Side-chain replacements in a minibinder against a Fructilactobacillus acetyltransferase

The target was a putative acetyltransferase from Fructilactobacillus fructivorans, or possibly one domain of it. The site combined helical residues, including M23, L42's neighbours Q38 and V39, and T46 to A53, with strand residues such as S78, V80 and E86 to A90.

Target sequence: MADDEITIRAANSKDAAPLIKLMKQLSKESKNFTTDVQVDQLTAETEAQAIDAVNATGTNLIMVAVAGTKLIGVLSISQVAPTVGELGVAILSDYQDMGLGTYLIQEAIDWIANFSQLDELTLSVLKTNQGAFRLYKKLGFVVTGQDDHVIEMKMNIKKG

The starting binder had 64 residues and met the site mainly with its first two helices. Its sequence was: SKINLKDAEIGFALLRLILLYIAYNEPKGEKIYEIEMTDKQRKKAYMFLKSVGFDADEVLSRIQ

The predicted pose of the binder on its target:
Amino acid sequence: MADDEITIRAANSKDAAPLIKLMKQLSKESKNFTTDVQVDQLTAETEAQAIDAVNATGTNLIMVAVAGTKLIGVLSISQVAPTVGELGVAILSDYQDMGLGTYLIQEAIDWIANFSQLDELTLSVLKTNQGAFRLYKKLGFVVTGQDDHVIEMKMNIKKG
Amino acid sequence: SKINLKDAEIGFALLRLILLYIAYNEPKGEKIYEIEMTDKQRKKAYMFLKSVGFDADEVLSRIQ
């Protein structure tokens, strides 16, 4: 029986079109998004330039999870202070609960430690998303604050 | 058309792509992008755009 192998790698400019497709599907699956014409306006040409610009920074990252030729997950690190990055991760519902979130985040932590000037990773997680909260706790994130809806967490990254 | 980005889990990853799309596109007359962002999200967007090398004030001026 043919099984698709799942791989994780940094995005490149050739991922622009499939990344837009992934983001459209994620927006349809998530009750955290409303349907949005602006997602429909994204173009492969513009996002290819954007991916190249992100890759050139050394402090921002886009990683993708790939099954065969299909992008099924995305992780981003966005610089929000001189040595602080903010984590975002999203995985298509059909591929959740396979340990993929853990794998993506661990690869990102390795990237931060070995290839960036960042030394701290932050995130926000909905209080109602207990599964994600437990995952982040298991990975070593600690709570730094919260409001009515969101828990903020951080992890210090030891440089290699 | 609206993007609700109050919930940060998926929203910030998508916000990055949309911000870069806006940053790479010339203003089209009266085009203003409607993206609901908290003050905290707007501050993060500012730092992100700046980190990539854009004029963050100009890009964000096209978003309300």

All structures and binding effects described here were computed predictions, not measurements. Each trial was made from the running best and compared with it, and every replacement refers to a binder residue.

Trial 1 was L14->M, at a first-helix leucine resting on target M23, F33 and V39. Predicted affinity was essentially unchanged, and the starting design stayed the running best. The pose shifted, with methionine keeping target M23 and V39 but losing F33. A similarly sized nonpolar side chain seemed to serve about equally well.

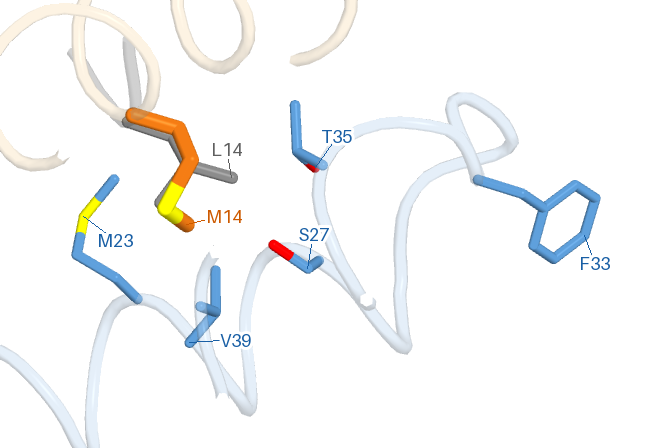
L14->M near target M23, F33 and V39, with the old side chain gray, the new one orange and target residues blue. Here and below, any dashes link polar atoms that lie close in one sampled model; the description keeps to bonds found in a majority of the models.

Trial 2 made D7->N in the first helix, where aspartate lay against target L126. The variant was inferior by the score and had no reliable docked position. The negative charge may have mattered, though a contact with leucine did not explain why.

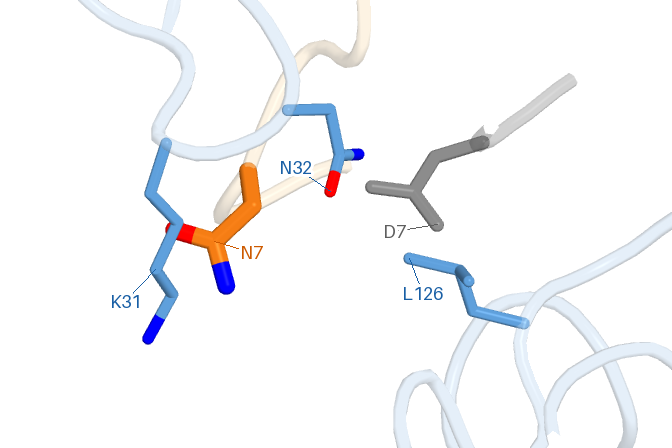
D7->N, laid onto the earlier pose, near target K31, N32 and L126.

Trial 3, E34->D, changed a loop residue whose backbone hydrogen-bonded to target Q38. The score hardly moved, and the replacement was not kept. Aspartate made no persistent target contact, suggesting that the hydrogen bond was dispensable.

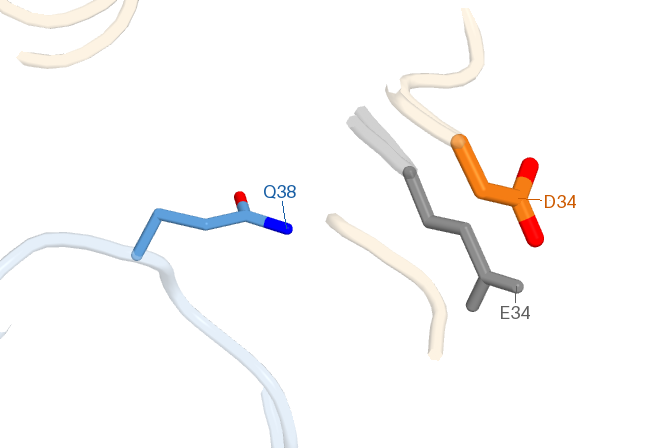
E34->D beside target Q38.

Trial 4 tried E34->M at that same contact with target Q38. Predicted affinity was lower, and the complex could not be modelled with confidence. Since aspartate had been tolerated, this loop may have preferred an acidic or polar side chain.

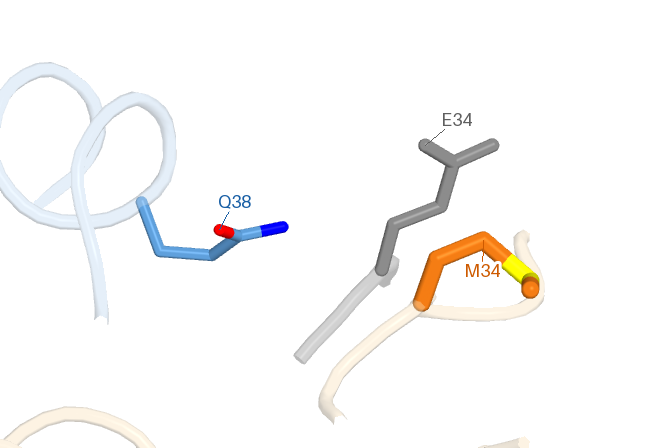
E34->M beside target Q38.

Trial 5 combined I18->V + F48->D. I18, in the first helix, only grazed target Q38 and L42, while F48, in the second, lay against target N60 and S78. The pair was far inferior by the score, with no dependable pose. Exchanging an interface aromatic ring for a charge was plausibly costly, but neither replacement was tested alone.

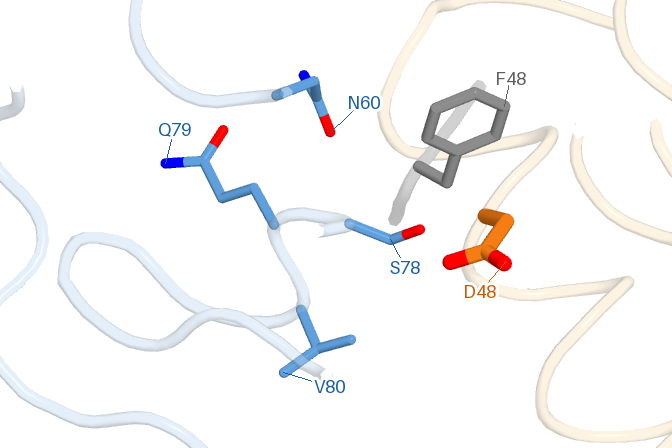
F48->D near target N60, S78, Q79 and V80.

In trial 6, Y24->E replaced a first-helix tyrosine lying on target Q49 and A50. Predicted affinity came out lower, and the binder's placement became uncertain. Glutamate probably could not cover that helical surface as the broad ring had.

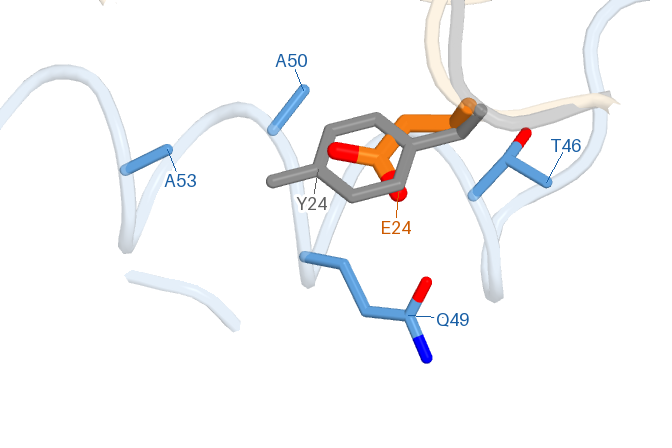
Y24->E near target T46, Q49, A50 and A53.

Trial 7 was K2->V + D7->N. K2, in the N-terminal loop, brushed target T34 and D36, and D7 touched target L126. This variant was inferior by the score and lacked a trustworthy pose. D7->N had done the same alone, so little could be learned about the valine.

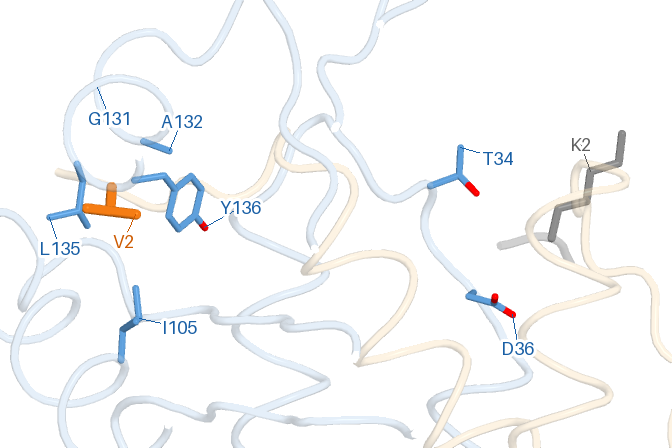
K2->V, laid onto the earlier pose, with target residues including T34 and D36.

Trial 8 paired L17->D + N25->L. L17, in the first helix, contacted target L19, M23 and E47, and loop residue N25 skimmed target T46. Predicted affinity stayed about level, so neither was adopted. Aspartate kept target M23 but sat near the like charge of E47, while the new leucine settled on T46. A loss and a gain may have cancelled.

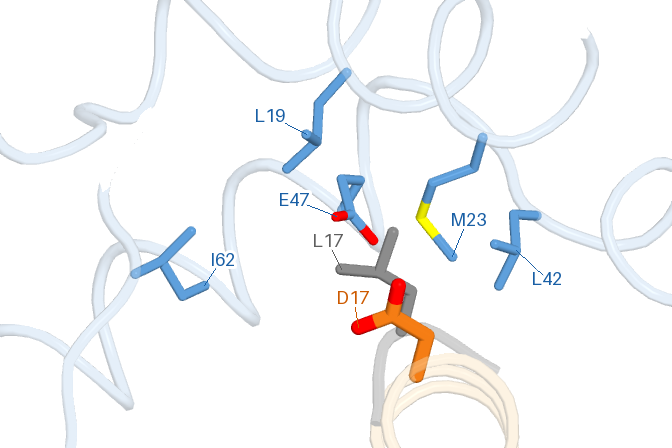
L17->D near target L19, M23 and E47.

Trial 9, E9->K, altered a first-helix glutamate that touched target V125, L126 and N129, hydrogen-bonding to N129 and the L126 backbone. The result was lower predicted affinity and no well-defined complex. Lysine cannot accept hydrogen bonds as a carboxylate does, which offered a likely reason.

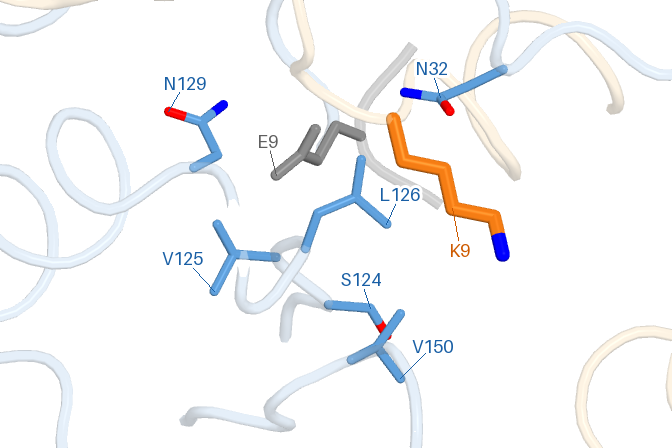
E9->K near target V125, L126 and N129.

Trial 10 made Y21->Q + M47->Y. Y21, in the first helix, rested on target Q41, L42 and T46, and M47, in the second, on target V80. Predicted affinity was much higher, and this became the running best. Glutamine retained target L42 and T46 and added a hydrogen bond to the T43 backbone, while tyrosine spread across target Q79, V80, A81 and P82. Both the polar anchor and the wider packing could have helped, and their shares were not separated.

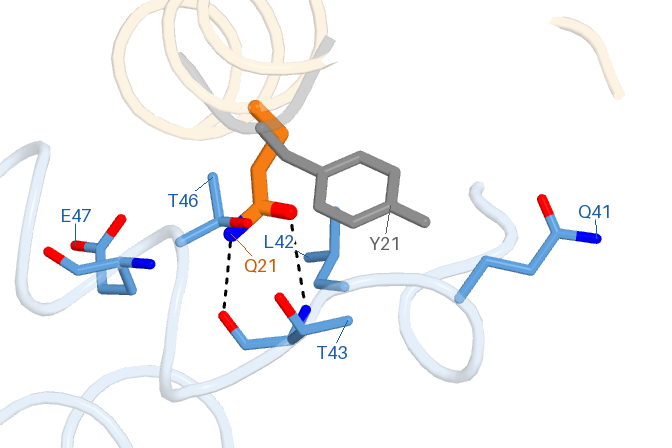
Y21->Q near target L42, T43 and T46.

Trial 11 was Q21->D + K44->R. Q21 held the contacts just described, and second-helix K44 lay on target V80 and formed a salt bridge with E86. By the score, the variant was far inferior. Arginine bridged to both target E86 and E152, but aspartate lost the T43 hydrogen bond and the T46 contact and approached the negative E47. That made aspartate the likelier cause, although it was not isolated.

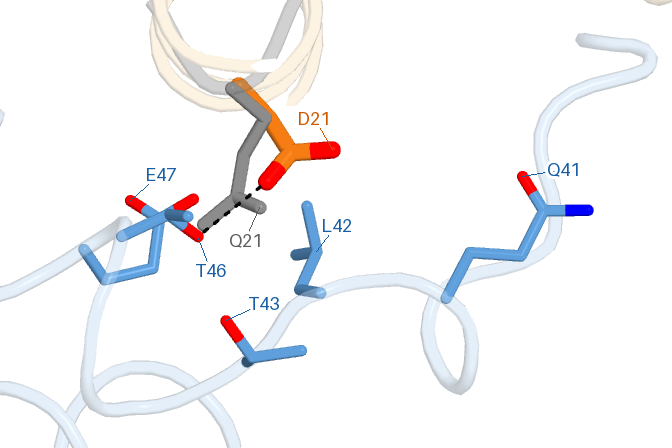
Q21->D near target L42, T43, T46 and E47.

Trial 12 tested I18->L, where isoleucine now touched target V37. The variant was superior by the score and became the running best. Leucine lay against target Q38 and L42; elsewhere, binder R16 gained a salt bridge to target E86 and binder Q21 another hydrogen bond to target T43. Moving the branch point outward probably fitted this surface better, and leucine also favors helices.

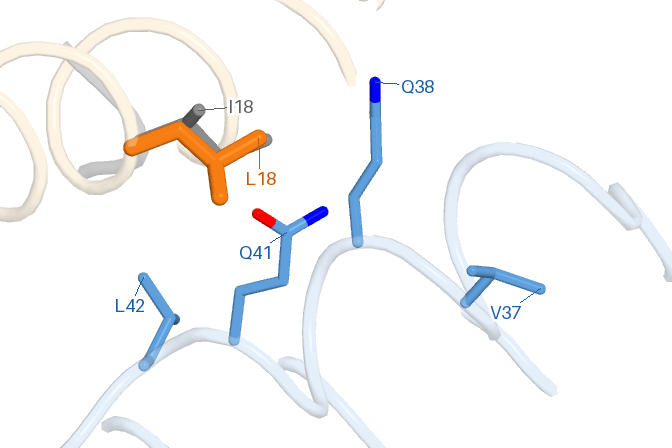
I18->L near target V37, Q38, Q41 and L42.

Trial 13 joined E9->V + K40->Y. In the running best, E9 rested on target V89, and second-helix K40 formed a salt bridge with target E152. Predicted affinity was lower. Valine touched target V89 and A90, but tyrosine only grazed E152, and binder I10 and L14 lost some packing. Either the missing salt bridge or the missing glutamate could have been responsible.

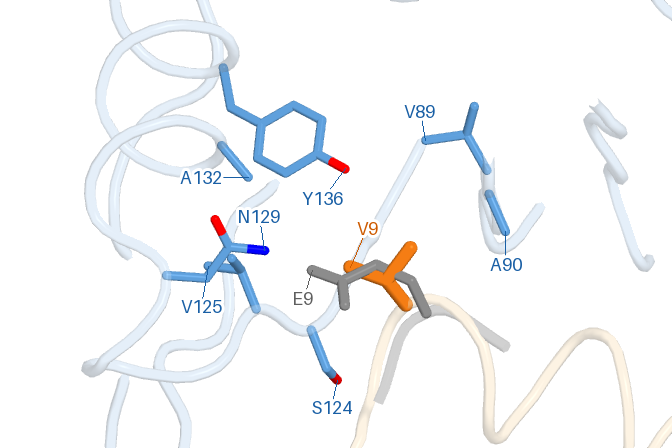
E9->V near target V89, A90 and Y136.

Trial 14, A8->D, changed a first-helix alanine in marginal contact with target S124 and L126. It proved inferior by the score. Aspartate pressed on target L126, the pose moved, and binder I10 left target M23. A larger, charged group beside a leucine may have pushed the helix out of place.

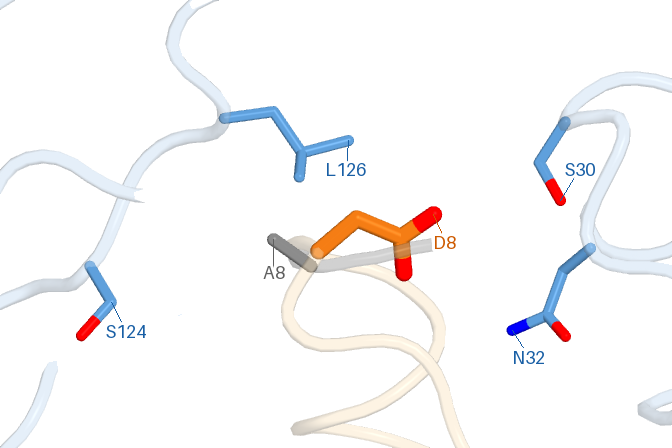
A8->D near target S124 and L126.

Trial 15 made A13->G, where the first-helix alanine touched target M23. The variant had lower predicted affinity. Glycine lost that contact and only brushed target S76, and the salt bridge from binder R16 to target E86 disappeared. Removing the methyl group probably left a gap and loosened the helix.

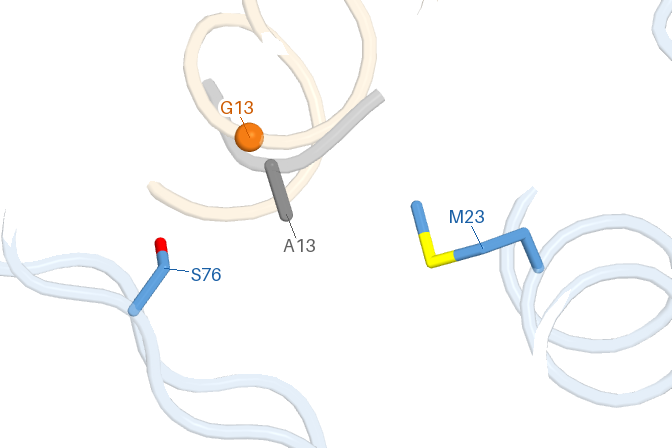
A13->G near target M23 and S76.

Trial 16 combined L14->K + E34->H. L14 now lay on target T35 and V39, while E34 scarcely reached target Q38. Predicted affinity was much lower. Lysine touched target M23 and T35 and hydrogen-bonded to S27, histidine found no lasting partner, and binder R16 lost target S78 and E86. A charge in a largely nonpolar patch was a plausible cause, but position 34 had also been sensitive on its own.

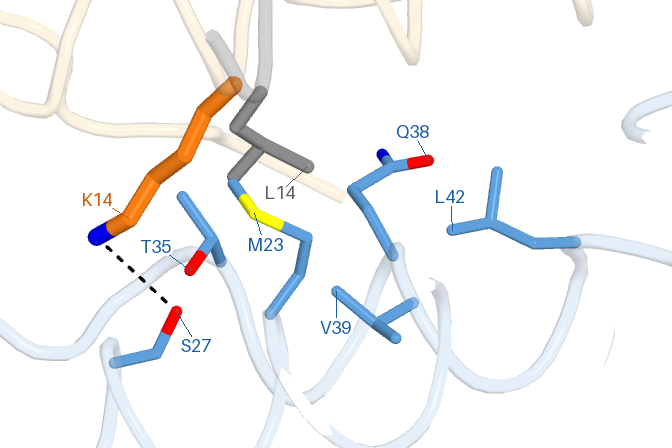
L14->K near target M23, S27, T35 and V39.

Trial 17 tried A13->I, again at the alanine against target M23. This design was superior by the score and took over as the running best. Isoleucine kept target M23 and reached G88 and V89. Together with the glycine result, that suggested a space between the target's helix and strand that rewarded nonpolar bulk.

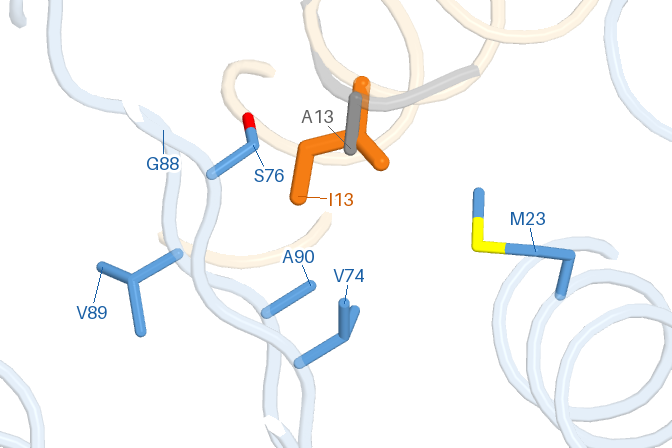
A13->I near target M23, G88 and V89.

Trial 18 was K6->L, at a first-helix lysine lying against target E29 and S30. Predicted affinity was much the same, and the replacement was not kept. Leucine touched only target E29, while binder D7 picked up target L126. The positive charge apparently mattered little here.

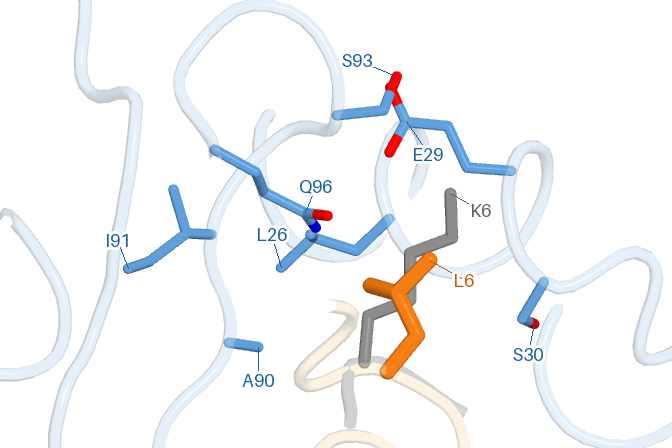
K6->L near target L26, E29 and S30.

The best design overall came from trial 17 and carried A13->I + I18->L + Y21->Q + M47->Y. Its predicted affinity was far higher than the starting design's, and its interface was modelled with confidence.

Final sequence: SKINLKDAEIGFILLRLLLLQIAYNEPKGEKIYEIEMTDKQRKKAYYFLKSVGFDADEVLSRIQ

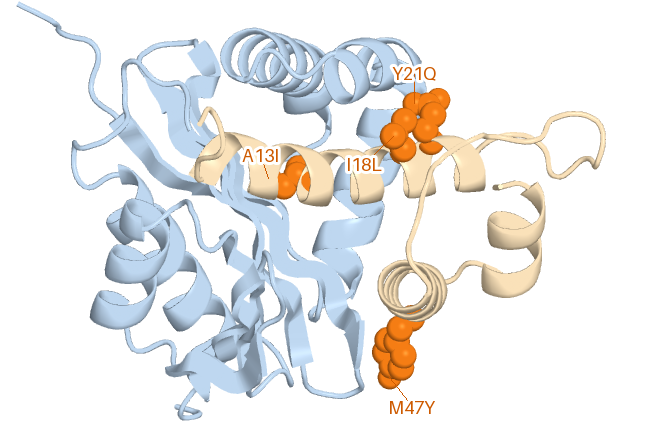
The final complex, with the target pale blue, the binder pale orange and side chains that differ from the start as orange spheres.

For this target, the predictions favored a nonpolar face on the binder's first helix: isoleucine at 13 against target M23, G88 and V89, leucine or methionine at 14 near target V39, and leucine at 18 on target Q38 and L42. Toward the end of that helix they favored tyrosine at 24 over target Q49 and A50, and a neutral hydrogen-bonding glutamine at 21 facing target T43. The glutamine was gained jointly with tyrosine at 47, which covered target Q79 to P82 alongside binder F48.

The best model also paired binder R16 and K44 with target E86, and binder K40 with target E152, although those salt bridges were never tested singly. The predictions favored keeping acidic residues at binder positions 7, 9 and 34, and avoiding glycine at 13, aspartate at 8 and glutamate at 24. With less certainty, since they were tried only in pairs, they also argued against lysine at 14 and aspartate at 21 or 48.